A binder for this site has to satisfy two kinds of chemistry at once. The target, an HNH endonuclease signature motif containing protein from Alphaproteobacteria, presents aromatic and aliphatic side chains alongside acidic residues and exposed backbone. Covering such a surface means burying its greasy parts without stranding its polar groups. The binder here is a 126-residue nanobody, and every structure and change in binding described below is a computational prediction, with none observed in an experiment.

Target sequence: MAKLTYAQVSEVLKLAPETGRLFWRKRPTHLCKDEHQAKVWNSLYAGKEALYSINSAGYRTGCIFRSQQLAHRVVWLLHSGEWPTHNIDHINGIRTDNRIANLRAVTKAENLRNRALSSKNTSGVMGVHWSAKDERWIAAIIHDGRYIHLGSFVAFDDAVAARKGGEREYGFHPNHGRPA

Starting nanobody: QVQLQESGGGLVQAGGSLTLSCAVSGLISSINSMGWFRQAPGKEREFVAAIVVKTGLTYYTDSVKGRFTISRDNAKNTVFLQMNSLKPEDTAVYYCAARTGPRGLNVRTGYNFNYWGQGTQVTVSS

Structure prediction before any mutation:
């Protein structure tokens, strides 16, 4: 089988959007060898979590119809209706956290820039960092030597928006005129 | 290239219902998600509901789950927000928004939406 389609995957998997977890649907008989195999498969797997193994790179993975898949790519497919055309970044750096809010598409150039910036900052966005203690994104800016707390957010993109608002208010350029 | 027009706002008693509509025109095929956001006086604009065009997945802020329903009429290029069991804290200007292009998956943030309507006032009296 070449490439699995949205229709094929959505027939056998359900996305829980709030958690980013994937669950096996009850599988219809036509997708199994026969009625007996369907009953056995459904008894064992229907309603259970799928693609929960963790590979050596730290990503969730598993097989769909004998095709190895990364869970975050399947989450993208089931959410958007299309396979991702770019690499997917885990915004908080936690490769098993496949909540929709934690996934974004990145270009090759953006990936390289983020790795160069991330030695001290897991988000890859200046002035936005994950607080593991608070389980929230913190947006902040330094203006005239003073730390200014812009907010604490559940959603990464809200923290980025707050940081960008702070940049406009205080006249800050993201790179301070320095090369990226 | 995408234009959004909200309608259906107004004054309603607590416990009542309203249906907001958002008529979509222009380059409709480029839209991958539609959403509703609201802004109460003196507060930041906040997420209310979203629908993903291709998959039909819907998302809601916790305070409206079970009371509000987002839906889309493919034939008429209209997005709806059915608001039931309205509360005074639902009072706000409601904005329709559309997302095009390859942005992040998070439909709960206005950052990922690049087209906005002018807003419609919803006032819920106690």
């Amino acid at each position: 089988m070449a490439k699995l389609t949205y229709a094929q995957v959505s027939e056998v998997l359900k996305l829980a959007p709030e958690t980013g977890r994937l669950f096996w649907r009850k599988r219809p008989t036509h997708l199994c060898k026969d009625e007996h195999q369907a009953k056995v498969w459904n008894s064992l797997y229907a309603g259970k979590e799928a693609l929960y193994s963790i590979n050596s790179a730290g990503y969730r993975t598993g097989c769909i119809f004998r095709s190895q898949q990364l869970a975050h790519r399947v989450v993208w497919l089931l959410h958007s209706g299309e396979w991702p055309t770019h690499n997917i970044d885990h915004i908080n750096g936690i490769r098993t956290d496949n909540r929709i809010a934690n996934l974004r598409a990145v270009t090759k150039a953006e990936n390289l820039r983020n790795r160069a910036l991330s030695s001290k900052n897991t988000s890859g966005v200046m002035g936005v960092h994950w607080s593991a203690k608070d389980e929230r994104w913190i947006a902040a800016i330094i203006h005239d030597g003073r730390y200014i707390h812009l907010g604490s957010f559940v959603a990464f993109d809200d923290a980025v928006a707050a940081r960008k608002g702070g940049e406009r208010e205080y006249g800050f350029h993201p790179n301070h005129g320095r090369p990226a | 290239q995408v234009q959004l027009q909200e309608s259906g706002g107004g004054l309603v008693q607590a416990g009542g219902s309203l249906t907001l509509s958002c008529a979509v025109s222009g380059l409709i095929s480029s839209i991958n998600s539609m959403g509703w956001f609201r802004q109460a006086p003196g507060k930041e604009r906040e997420f209310v509901a979203a629908i993903v065009v291709k998959t039909g997945l819907t998302y809601y802020t916790d305070s409206v789950k079970g009371r509000f329903t987002i839906s889309r009429d493919n034939a008429k290029n209209t997005v709806f927000l059915q608001m039931n069991s309205l509360k005074p804290e639902d009072t706000a200007v409601y904005y329709c928004a559309a997302r095009t292009g390859p942005r992040g998956l998070n439909v709960r943030t206005g950052y990922n939406f690049n087209y906005w309507g002018q807003g419609t006032q919803v006032t819920v009296s106690s």

Residues are numbered sequentially along each chain, without an antibody numbering scheme. In the starting model, the binder's CDR2 gathers around target H79, near the end of a helix, while CDR3 reaches target W76, I100 and L103. Salt bridges form with target E18 and E82. Each mutant is made from the best design so far, called the template, and is compared with it.

The first mutant carries K54D in CDR2 and is predicted to bind more weakly. In the template, binder K54 forms a salt bridge with target E82. Aspartate is shorter and reverses the charge, and the mutant cannot be placed on the target with confidence. Losing the attraction to E82 is the likely cost, so lysine stays.

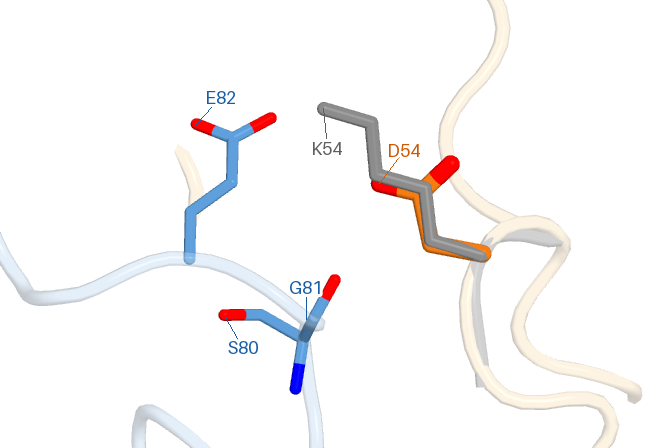
K54D is laid onto the earlier design's pose near target S80, G81 and E82, with the old side chain gray, the new one orange and target residues blue. Only one of the repeated predictions is pictured each time, with dashes for its possible hydrogen bonds; the text goes by what most predictions agree on, which may be fewer bonds.

Combining T55V and L57V in CDR2 gives a mutant that ranks worse. Binder T55 rests against target Y6, H79 and S80 and hydrogen bonds to the H79 backbone, while binder L57 leans on H79. Valine resembles threonine in shape but has no hydroxyl, and it has less reach than leucine. No reliable pose emerges, and either edit could be responsible.

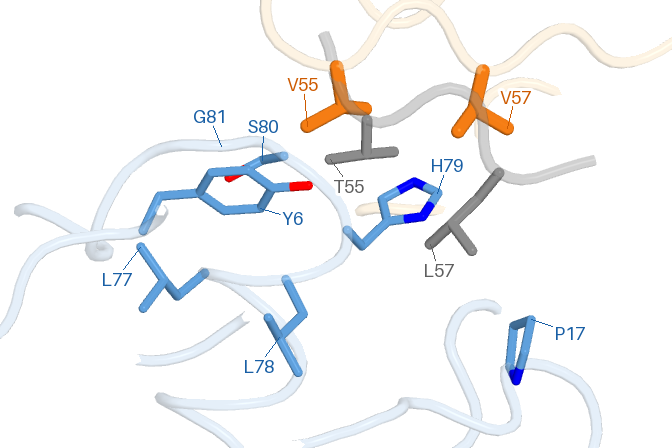
T55V and L57V are shown with target Y6, P17, H79 and S80.

With T55A alone, predicted affinity falls. Alanine removes both the hydroxyl and part of the surface that meets target Y6, H79 and S80, and the binding mode becomes uncertain. This time the loss can be traced to binder position 55, though not specifically to its hydrogen bond or its packing.

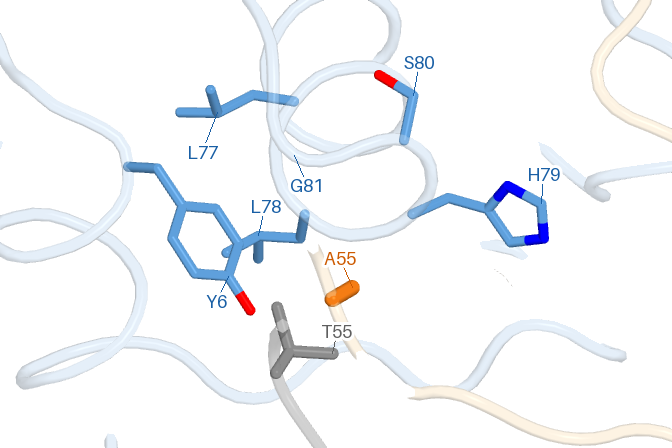
T55A is shown with target Y6, H79 and S80.

T55R comes out behind in the prediction, also without a dependable pose. Arginine can donate hydrogen bonds, but its donors sit on a long, charged arm. Together, the edits at binder position 55 suggest that this spot suits a compact side chain holding a hydroxyl close to the target backbone. The starting design remains the template.

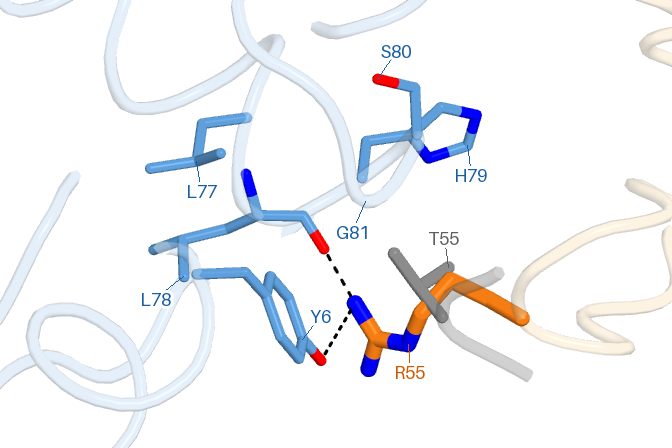
T55R is shown with target Y6, H79, S80 and G81.

In CDR3, G104S is predicted to bind more tightly. The serine, like the glycine before it, only grazes target L103 and R104. The gains appear next door, where binder R103 now hydrogen bonds to the backbone of target A105, partly through its own backbone, and forms a salt bridge with target E110. Binder Y111 loses contact with target K164. Serine allows fewer backbone conformations than glycine, so it may help by settling the loop where its neighbor can engage. G104S is carried forward.

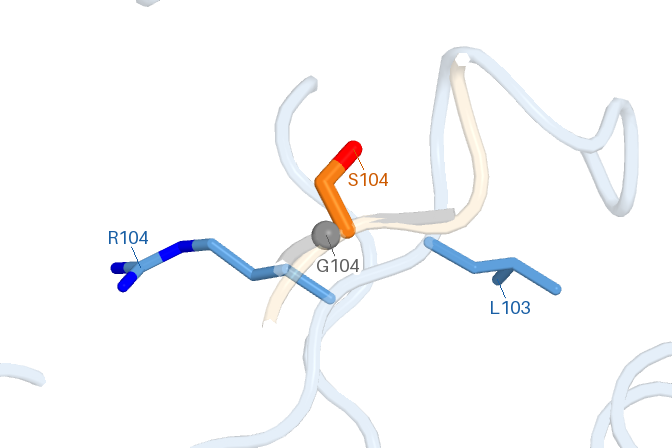
G104S is shown beside target L103 and R104.

For Y59Q in CDR2 together with R103K in CDR3, the predicted effect is strongly negative. Binder Y59 lies against target P17, H79 and I100 and hydrogen bonds to H79. Binder R103 holds target A105 and E110, despite the like charge of target R104 nearby. Glutamine gives up the aromatic ring, and lysine keeps the charge but has fewer ways to hydrogen bond than arginine. The mutant has no trustworthy pose, and the damage cannot be divided between the edits.

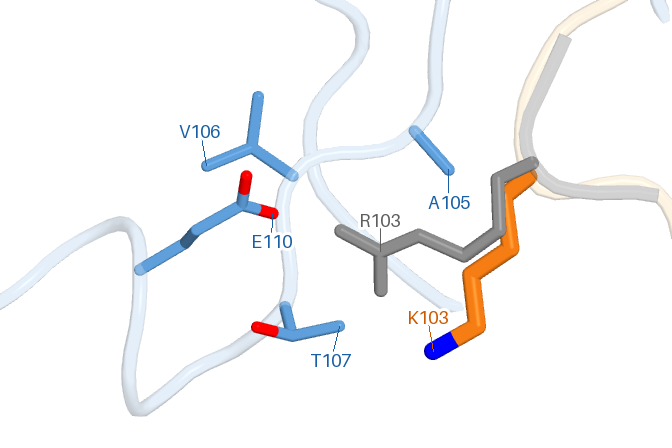
R103K is shown with target A105, V106, T107 and E110.

L105P, in CDR3, ranks worse. Binder L105 sits among target W76, H79, I100 and L103. Proline keeps the backbone hydrogen bond to H79 and still touches W76, I100 and L103, but it no longer packs against H79. The pose shifts, and binder T109 loses a hydrogen bond to target D158. Proline's short, rigid ring probably fills this hydrophobic patch less well, and the template keeps leucine.

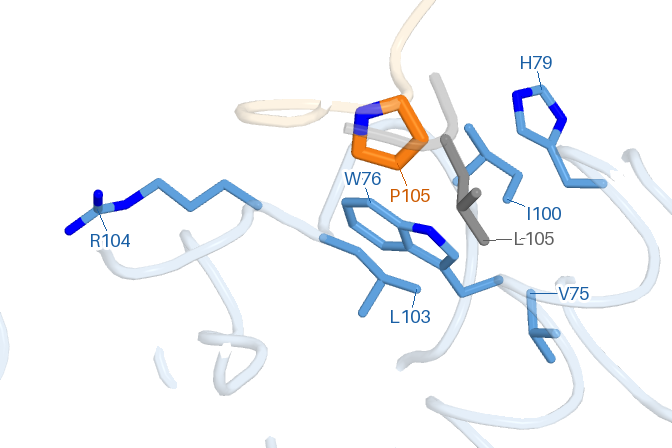
L105P is shown among target W76, H79, I100 and L103.

Predicted affinity falls sharply with K54V. In the current template, binder K54 runs along target G81 and E82 and pairs with the E82 carboxylate. Valine has neither the length nor the charge for this, and the model finds no convincing placement. Since a neutral replacement is unfavorable too, repulsion is not needed to explain the earlier aspartate result: both edits remove a long, positive side chain.

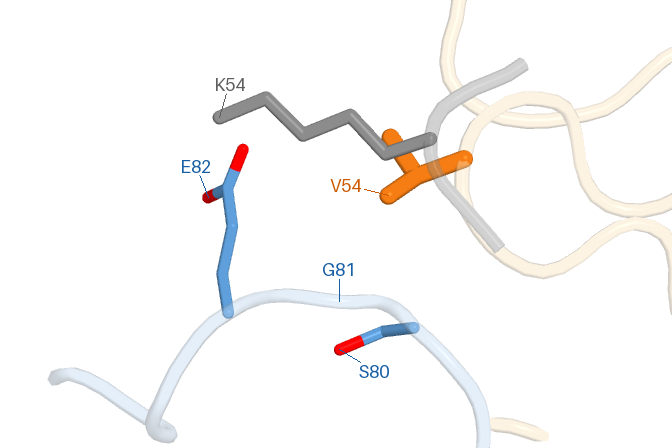
K54V is shown near target S80, G81 and E82.

The CDR2 edit L57F comes out ahead in the prediction. Leucine touches only target H79, whereas phenylalanine keeps that contact and extends to target L15 and P17. The broad ring plausibly covers nonpolar surface that smaller side chains leave open. The gain comes despite the loss of the hydrogen bonds from the binder L105 backbone to target H79 and from binder T109 to target D158, suggesting that neither is essential. L57F joins G104S in the template.

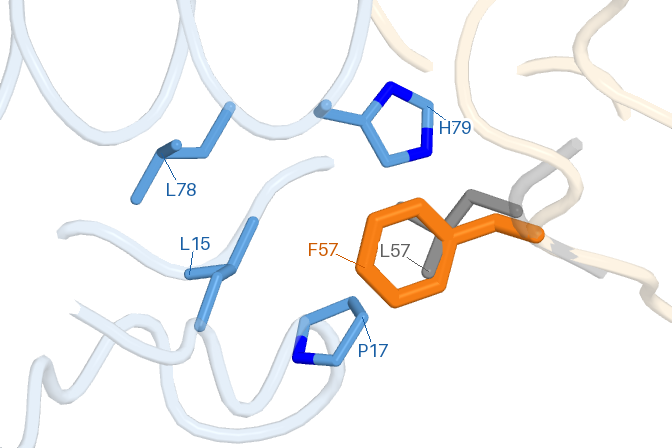
L57F is shown with target L15, P17 and H79.

Y59P is predicted to bind much more weakly. Binder Y59 hydrogen bonds to target H79 and presses against H79 and I100. Proline offers neither the aromatic ring nor the hydroxyl, and no pose can be assigned with confidence. It may also distort the binder's strand, so the result need not reflect lost contacts alone.

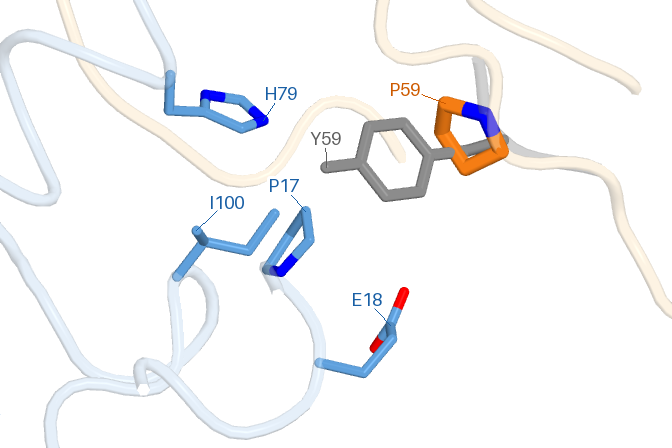
Y59P is laid onto the earlier design's pose near target P17, E18, H79 and I100.

V52P, in CDR2, ranks far worse. Binder V52 contacts only target H79, yet its replacement leaves the whole binding mode in doubt. Proline restricts the backbone and removes its amide hydrogen, so a plausible explanation is that it disturbs the loop that positions binder K54, T55 and F57.

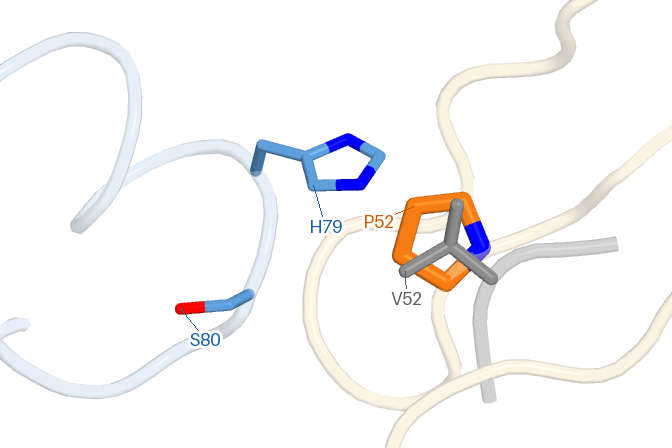
V52P is shown beside target H79 and S80.

With T58I in CDR2 and P102L in CDR3, predicted affinity rises. Binder position 58 has no lasting contact with the target as either threonine or isoleucine. At binder position 102, proline only brushes target W76, while leucine settles against both W76 and S80. Better coverage of the tryptophan is an appealing explanation, but neither edit is tested alone, and an indirect effect of T58I remains possible. Both enter the template.

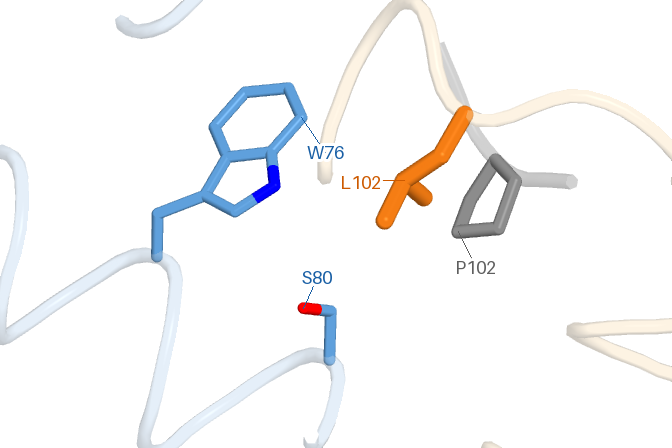
P102L is shown with target W76 and S80.

N114D, in CDR3, leaves predicted affinity about level. Neither the asparagine nor the aspartate engages the target consistently, so the added charge has no evident partner. A hydrogen bond appears between binder N32 and the backbone of target S80, but it brings no clear advantage, and the edit is not kept.

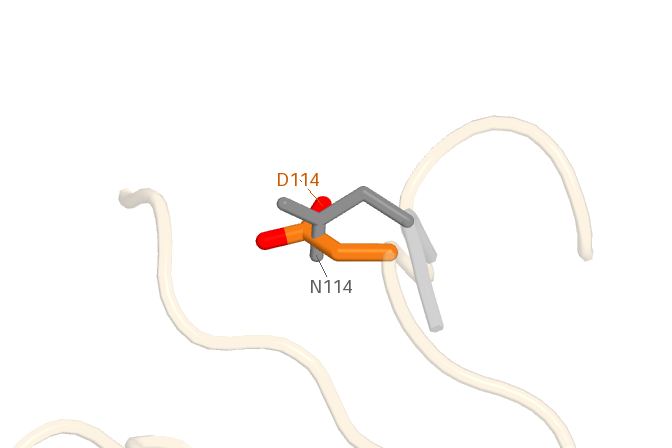
N114D is shown with no target residue close enough to be drawn.

The mutant carrying V53T ranks about the same as the template. Although binder position 53 lies between the contacting residues V52 and K54 of CDR2, neither valine nor threonine makes a steady contact there. Exchanging a methyl for a hydroxyl appears to matter little away from the target surface, and the template is unchanged.

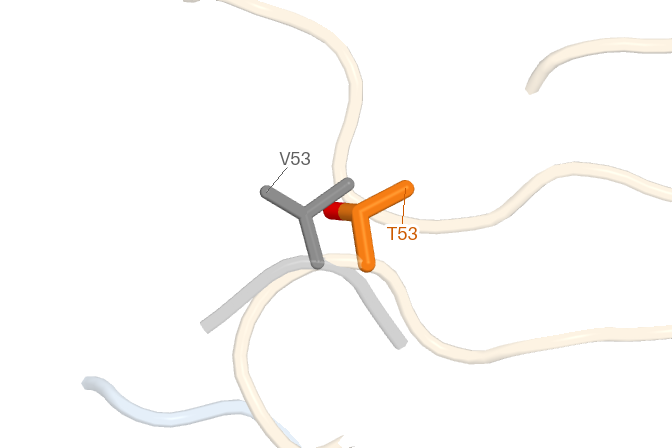
V53T is shown with no target residue near enough to appear.

Y59W paired with L105E comes out far behind in the prediction. Tryptophan is bulkier than binder Y59 and lacks the hydroxyl available for bonding to target H79. Glutamate puts a charge where binder L105 nestles among target W76, H79, I100 and L103, and burying a carboxylate is generally costly. Either edit could account for the absence of a credible pose.

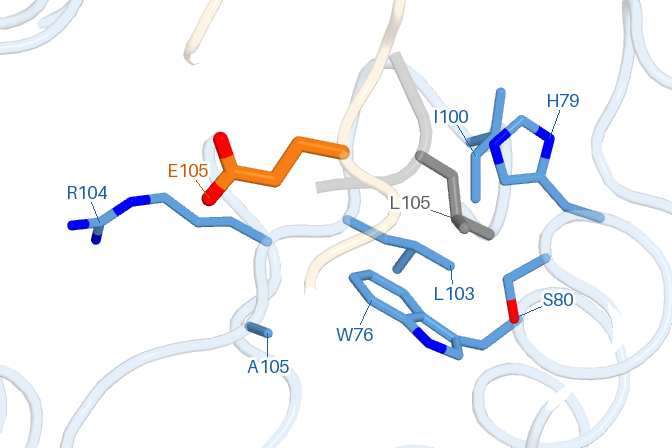
L105E is shown with target W76, H79, I100 and L103.

In CDR1, the predicted effect of N32Y with S33N is neutral. Neither original residue holds a steady contact. The new tyrosine lies against target E82 and hydrogen bonds to it, while the new asparagine stays unengaged and binder L102 loses touch with target S80. The gain and loss may offset each other, and the pair is not carried forward.

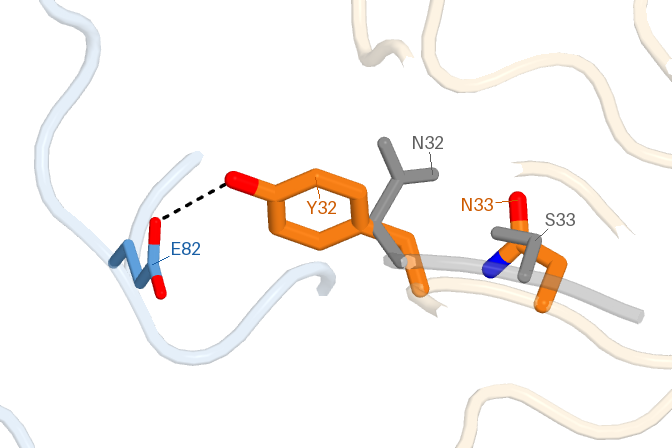
N32Y and S33N are shown with target E82.

G101R, in CDR3, makes no appreciable difference to predicted binding. Like the glycine, the arginine finds no stable partner on the target. Elsewhere, binder N32 gains a hydrogen bond to the backbone of target S80, while binder L102 loses its contact with that serine. The template keeps glycine.

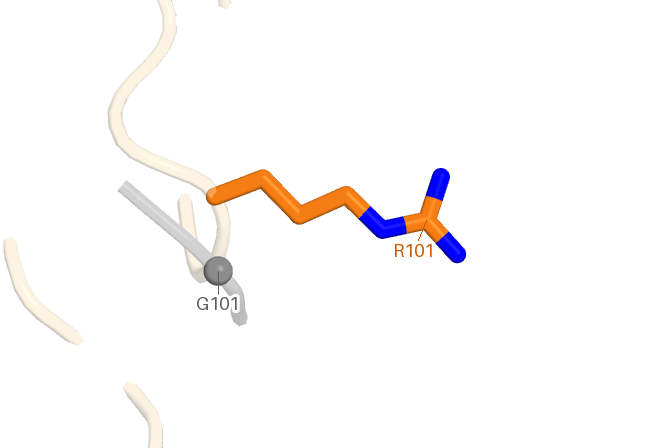
G101R is shown with no target residue within drawing range.

The best design overall carries L57F, T58I, P102L and G104S. It is predicted to bind far more tightly than the starting nanobody, and its interface is modelled with confidence.

Final nanobody: QVQLQESGGGLVQAGGSLTLSCAVSGLISSINSMGWFRQAPGKEREFVAAIVVKTGFIYYTDSVKGRFTISRDNAKNTVFLQMNSLKPEDTAVYYCAARTGLRSLNVRTGYNFNYWGQGTQVTVSS

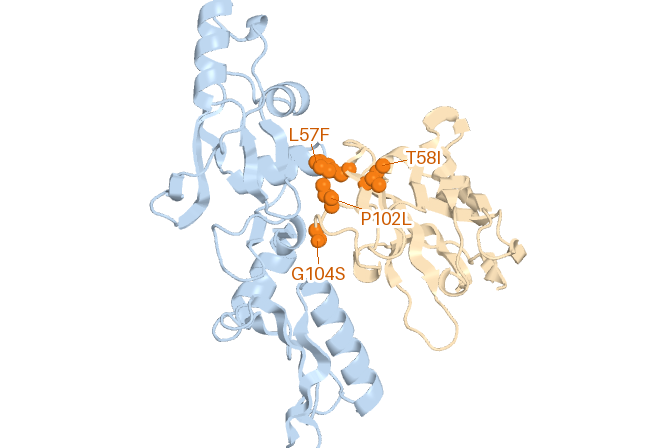
The whole final complex is shown with the target pale blue, the binder pale orange and the side chains that differ from the start as orange spheres.

For this target, the predictions favor a binder that surrounds target H79 and spreads onto the nonpolar surface beside it. In the binder's CDR2, that means valine at 52, a compact hydroxyl-bearing threonine at 55, an aromatic ring at 57 reaching target L15 and P17, and tyrosine at 59 against target H79 and I100. In CDR3, they favor leucine at 105 among target W76, H79, I100 and L103, serine over glycine at 104, and leucine at 102 against target W76, though that edit is only assessed alongside isoleucine at 58.

Positive charge is favored where it meets an acid, most clearly with binder K54 at target E82. Binder R103 at target E110 and binder R108 at target E18 follow the same pattern in the model, without being tested individually. The predictions discourage proline at binder positions 52, 59 and 105, replacing K54 or T55, and probably placing a charge in the hydrophobic patch around binder L105. Edits at binder positions 32, 33, 53, 101 and 114 bring no predicted benefit, even when a new hydrogen bond appears.